Interviewer: The target is Chromobox protein like protein 1 from Cyphomyrmex costatus: MKDDNTIQGFKRELEADKILGSADDNGNLMYLMQWKGTDIVDMVPASEANVKCPQIVIRFYEKRITWKRVKIRP

The starting design is a 73-residue minibinder: QSIIEQIVETALEKVAERPPDEVPTMSPEDRRRVSSRAIRMAREIVKKYRISASKRRAVLQFLIFLLAALINQ

Predicted complex (target, then binder):
């Protein structure tokens, strides 16, 4: 009996391309992940993405940052 | 290279690309994910890496955001 007969997320063994968005699933953060070489998109746990493709996650949050001018005083 | 080191390297790189009077900001939604642990870790990193006074605020804010997102899930 196979418990993992659905191929999705990191089980596809594809290279992660970028995260399109995030969603909270009952306290569990999920990422909508796009995979290189395809138009395939699926939801993956943030905890798994943070371990398996941290640079993709870092880039996602980097793009969400905005920069504002502030007054800097010594 | 550890994930902490990758986060720090990214923060330093992105802050260096900006004028010294700019700091990163996050949306209200993202700010709600910030934890005391993320803040504490960011402060320790800023101290450990001896971040200059002129960049400290920007690096600290960048680190808090990434640590909350990647470490303190």
């Amino acid at each position: 009996m196979k418990d993992d007969n659905t191929i999705q997320g990191f089980k596809r063994e594809l290279e992660a391309d970028k995260i399109l968005g995030s969603a909270d699933d009952n306290g569990n953060l999920m990422y909508l992940m796009q995979w290189k070489g395809t138009d395939i998109v699926d939801m993956v746990p943030a905890s798994e993405a943070n371990v398996k493709c941290p640079q993709i996650v870092i880039r996602f949050y980097e793009k969400r940052i905005t920069w504002k001018r502030v007054k800097i005083r010594p | 290279q550890s994930i902490i080191e990758q986060i720090v390297e990214t923060a330093l790189e992105k802050v260096a690309e900006r004028p010294p009077d700019e700091v990163p900001t996050m949306s209200p939604e993202d700010r709600r994910r910030v934890s005391s642990r993320a803040i504490r870790m960011a402060r320790e990193i800023v101290k450990k890496y001896r971040i200059s006074a002129s960049k400290r605020r920007a690096v600290l804010q960048f680190l808090i955001f990434l640590l909350a997102a990647l470490i303190n899930q």

Where do they meet?

Designer: All structures and binding outcomes here are computed, not measured. Binder residues 21 to 25 pair backbone to backbone with the target's Thr66 to Val70 stretch. The binder's first and fourth helices cover a hydrophobic patch including target Ile58, Tyr61, Ile65 and Trp67.

Interviewer: Round one is K14L with T25V. Binder Lys14, in the first helix, forms a salt bridge with target Glu62; strand residue Thr25 hydrogen-bonds to target Thr66 and touches Lys68. Is binding tighter or looser?

Designer: Looser, by prediction, so the start remains the current lead. Leu14 still touches target Glu62 but cannot pair with its charge, while Val25 keeps the backbone pairing without a hydroxyl. Either polar loss could contribute.

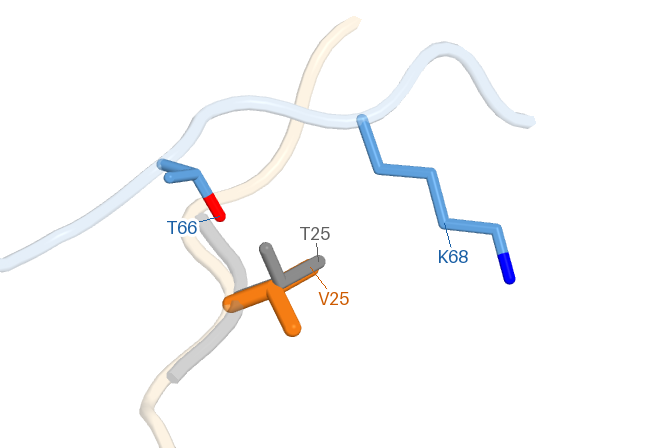
T25V beside target Thr66 and Lys68, with the old side chain gray, the new orange and target residues blue. Here and below, any dashes link polar atoms that lie close in one sampled model; only those that persist from model to model count as bonds in the text.

Interviewer: Round two pairs T25V with V23E. Binder Val23 pairs with target Lys68's backbone and touches target Val70. Does this bind more or less avidly?

Designer: Apparently neither; predicted binding is about level, and the current lead stays. Both backbone pairings survive. That suggests the threonine hydroxyl is dispensable and casts suspicion on K14L earlier.

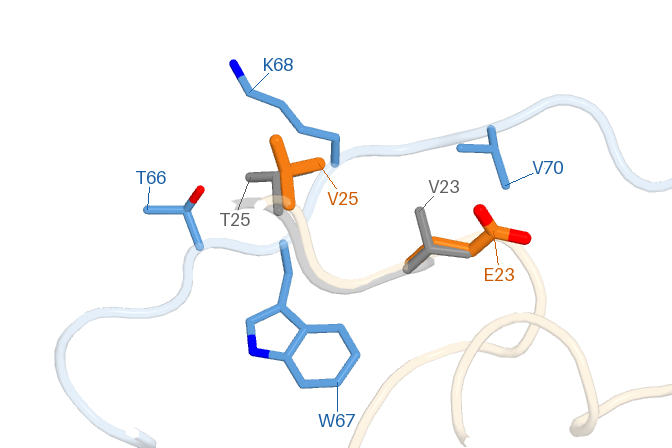
T25V and V23E beside target Thr66, Trp67, Lys68 and Val70.

Interviewer: Round three makes E22L and V23L in the strand, where binder Glu22 lies against target Trp67 and Lys68. Keep or drop?

Designer: Drop it; predicted binding suffers badly. No reliable complex emerges, so contacts cannot explain why.

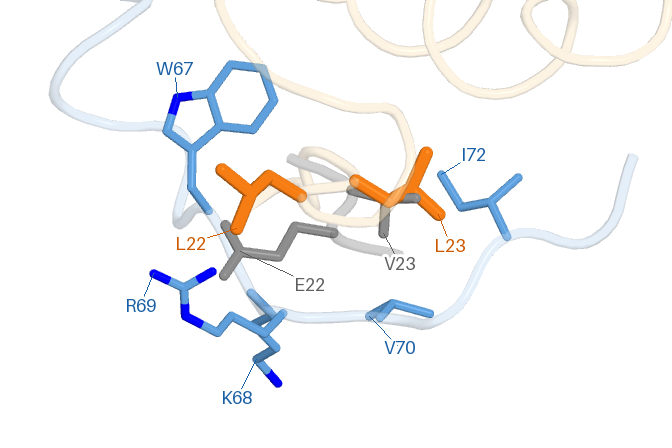
E22L and V23L beside target Trp67, Lys68, Arg69 and Val70.

Interviewer: Round four brings T10I and A69E. Binder Thr10, in the first helix, touches target Ile58; Ala69, in the fourth, meets target Tyr61 and Asn50. Is this a better binder?

Designer: No, it is predicted to be far worse, with no dependable placement. A charge beside the target's Tyr61 ring may be costly, but T10I could also be responsible.

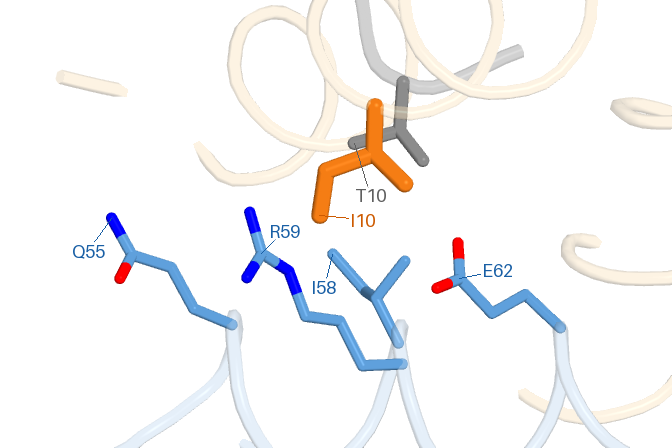
T10I beside target Gln55, Ile58, Arg59 and Glu62.

Interviewer: Round five is I7Y with S27D. Binder Ile7 rests on target Ile58, and loop residue Ser27 grazes target Arg64. Tighter or looser?

Designer: Much looser in the prediction, and the arrangement is uncertain. Perhaps tyrosine is too bulky against target Ile58, though neither edit is isolated.

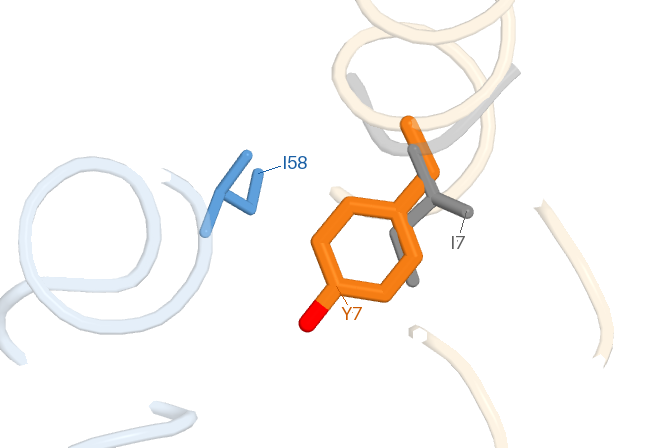
I7Y beside target Ile58.

Interviewer: Round six combines E22A and P24L in the strand. Binder Pro24 nestles against target Ile65 and Trp67. More or less avid?

Designer: Far less, it seems from the model, which finds no convincing fit. Proline's rigid ring may shape the strand for this patch, but losing binder Glu22 could matter too.

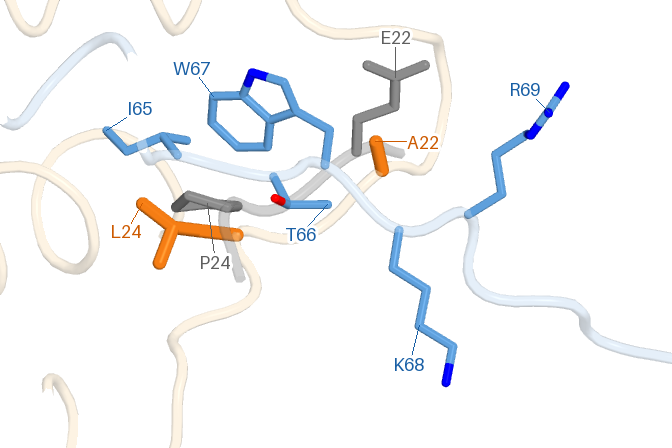
P24L and E22A beside target Ile65 through Arg69.

Interviewer: Round seven makes L70V and Q73N. Binder Leu70, in the fourth helix, touches target Val57 and Ile58; terminal Gln73 brushes target Asn50. Keep or drop?

Designer: Keep it; predicted binding improves greatly, and both edits enter the current lead. Binder Val70 touches target Asn50 and hydrogen-bonds to it through the backbone, while Asn73 meets target Ala46 and Ser47. Binder Ile3 gains target Asn50, Val57 and Ile58. The shorter side chains may together let the first helix settle closer.

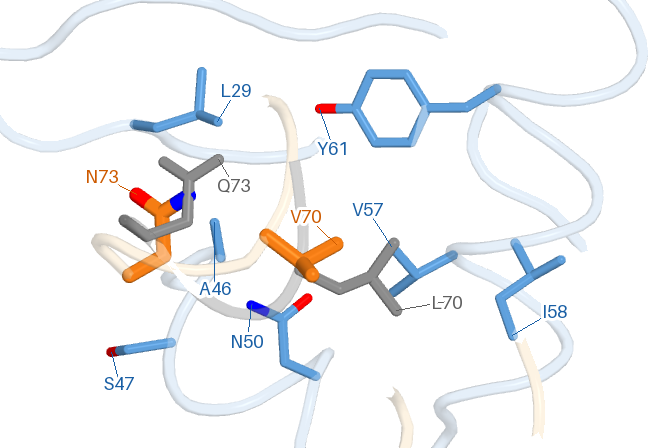
L70V and Q73N beside target Ala46, Ser47, Asn50, Val57 and Ile58.

Interviewer: Round eight changes that isoleucine, I3L, alongside F65V. Binder Phe65, in the fourth helix, lies against target Tyr61 and Ile65. A better binder?

Designer: No, a much worse one by prediction. Leu3 loses target Asn50 and Val57, and Val65 loses target Tyr61. Thinner coverage of the patch is the likely cost.

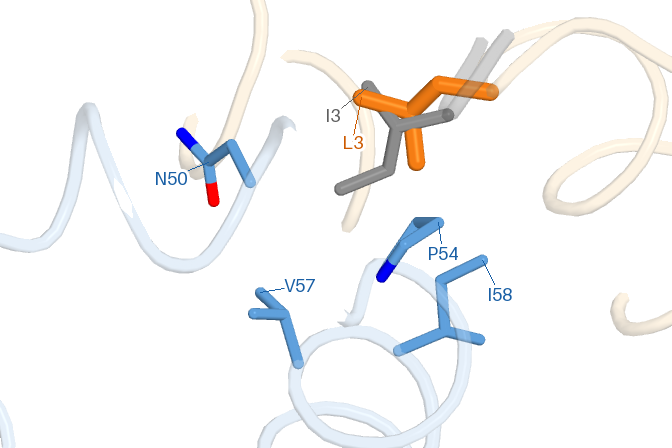
I3L beside target Asn50, Pro54, Val57 and Ile58.

Interviewer: Round nine is D21V with L66V. Binder loop residue Asp21 forms a salt bridge with target Arg69; Leu66, in the fourth helix, touches target Tyr61. Tighter or looser?

Designer: Looser than the current lead, as modelled. Val21 retains its backbone bond to target Val70, and Val66 still reaches target Tyr61, so the missing charge pair is a plausible cause.

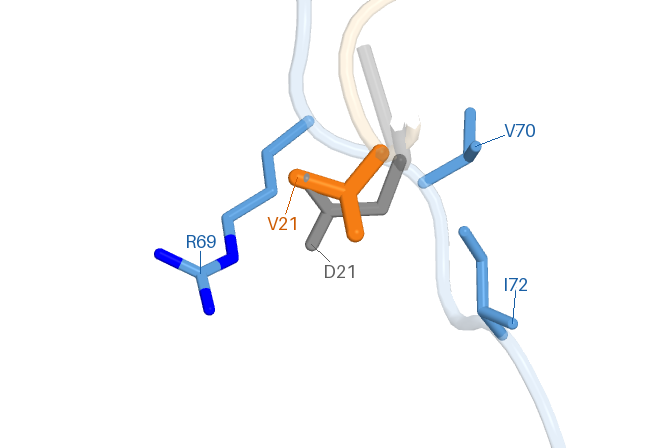
D21V beside target Arg69, Val70 and Ile72.

Interviewer: Round ten puts V23D and T25M at the strand positions paired with target Lys68 and Thr66. More or less avid?

Designer: Far less, the prediction suggests, with no trustworthy binding geometry. Glutamate seemed acceptable at binder position 23, so aspartate's poor strand preference is likelier than charge alone; methionine may also contribute.

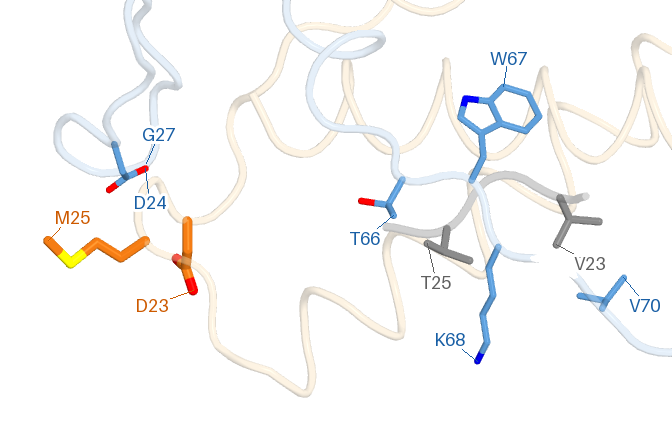
V23D and T25M laid onto the earlier design's pose, near target Thr66, Trp67, Lys68 and Val70.

Interviewer: Round eleven brings V15F and E22W. Binder Val15, in the first helix, touches target Trp67, and Glu22 touches target Lys68. Keep or drop?

Designer: Drop it; computed binding falls sharply. The placement is unresolved, so crowding by two large rings is only a guess.

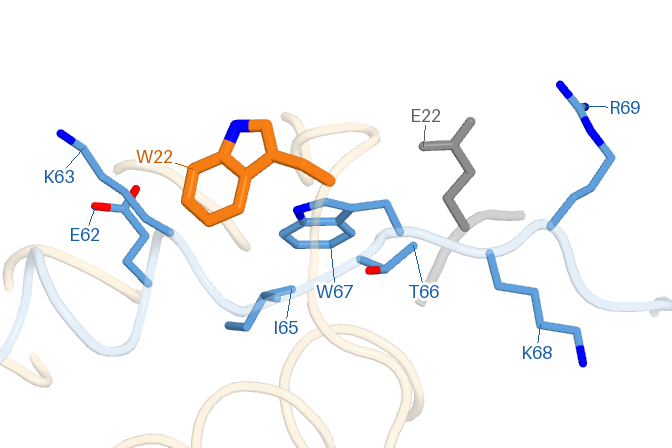
E22W laid onto the earlier design's pose, near target Trp67, Lys68 and Arg69.

Interviewer: Round twelve makes T25L, opposite target Thr66, and L66F, against target Tyr61. Does that improve the binder?

Designer: No, it is predicted to be worse. Phe66 adds target Ile58, Glu62 and Ile65, but Leu25 loses a hydrogen bond to target Thr66, and binder Gln6 loses target Gln55. The ring may nudge the first helix away.

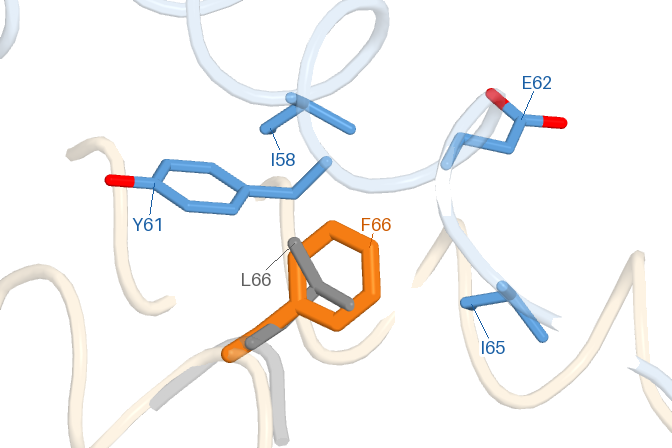
L66F beside target Ile58, Tyr61, Glu62 and Ile65.

Interviewer: Round thirteen is R18V with E22F. Binder loop residue Arg18 leans on target Trp67, and Glu22 on target Lys68. Tighter or looser?

Designer: Much looser, by prediction. Val18 keeps its contact and Phe22 spans target Trp67 through Arg69, so contacts don't explain it. Glutamate may better suit that positively charged stretch.

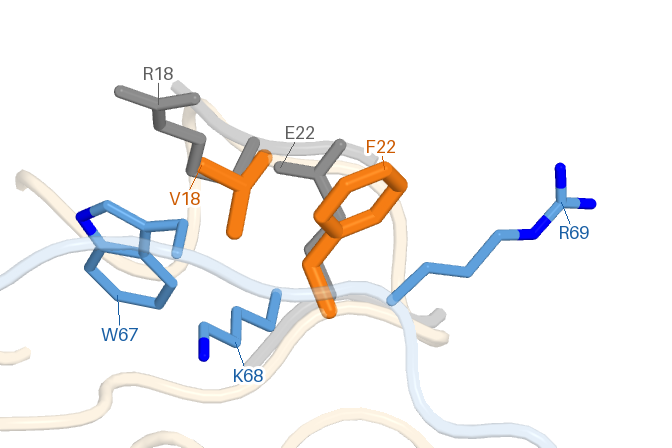
E22F and R18V beside target Trp67, Lys68 and Arg69.

Interviewer: Round fourteen combines L66Y and N73T. Binder Leu66 touches target Tyr61, and Asn73 meets target Ala46 and Ser47. More or less avid?

Designer: Far less, as computed. Tyr66 hydrogen-bonds to the backbone of target Ile58 and Glu62, while Thr73 merely skims target Leu29. The new bonds may not repay the added bulk and lost terminal packing.

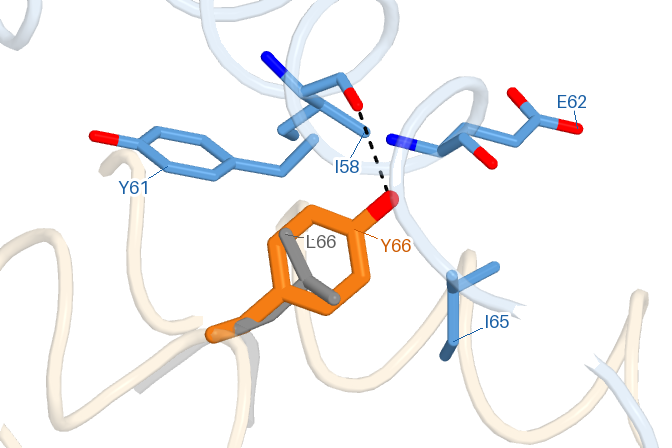
L66Y beside target Ile58, Tyr61, Glu62 and Ile65.

Interviewer: Round fifteen makes R18N and F62H. Binder Arg18 touches target Trp67; Phe62, in the fourth helix, covers target Ile65 and Trp67. Keep or drop?

Designer: Either way; predicted binding hardly shifts, so the current lead stands. Both replacements preserve those contacts, and His62 adds a hydrogen bond to target Glu62, perhaps offsetting its less hydrophobic ring.

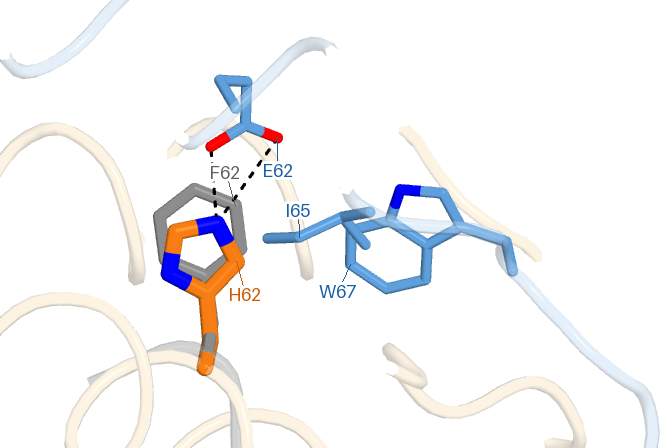
F62H beside target Glu62, Ile65 and Trp67.

Interviewer: Round sixteen brings F65Y and A69P. Binder Phe65 touches target Tyr61 and Ile65, and Ala69 shares that tyrosine. A better binder?

Designer: Yes, by prediction, and both edits join the current lead. Pro69 stays against target Tyr61. Tyr65 makes no lasting target contact, but binder Met26 now reaches target Tyr61, Arg64 and Ile65, possibly filling space the ring vacates. Neither edit can take sole credit.

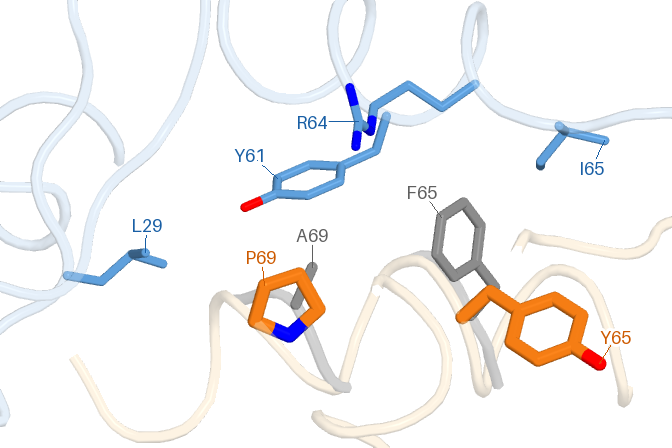
A69P and F65Y beside target Leu29, Tyr61, Arg64 and Ile65.

Interviewer: Which design is best overall?

Designer: The one carrying F65Y, A69P, L70V and Q73N, predicted to bind far better than the start: QSIIEQIVETALEKVAERPPDEVPTMSPEDRRRVSSRAIRMAREIVKKYRISASKRRAVLQFLIYLLAPVINN

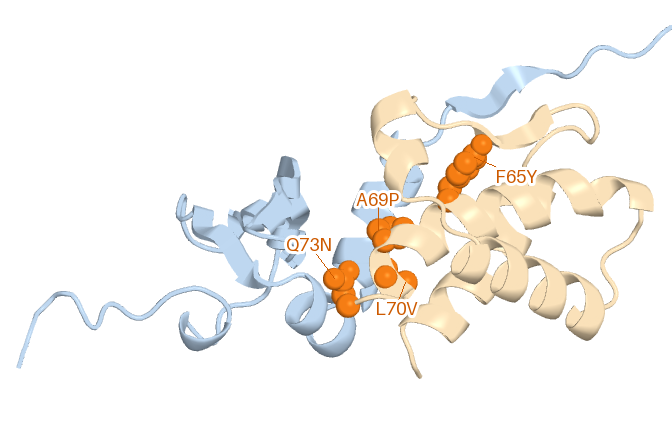
The final complex, target pale blue and binder pale orange, with side chains that differ from the start as orange spheres.

Interviewer: What does this target want from a binder?

Designer: The predictions favor closely fitted hydrophobic packing beside a paired strand, though paired edits leave individual preferences tentative. Binder Ile3, Ile7 and Thr10 cover target Ile58; Met26, Leu66 and Pro69 surround target Tyr61; Val15, Pro24 and a ring at position 62 meet target Trp67. At the binder's end, compact Val70 and Asn73 are favored together.

They also favor strand-compatible residues at binder positions 23 and 25, and complementary charges: binder Lys14 near target Glu62, Asp21 and Glu22 near target Arg69 and Lys68, and Asp30 near target Arg64. They discourage hydrophobic replacements at binder positions 14, 21 and 22, and aromatic bulk at 7, 15 and 66, even where it adds contacts.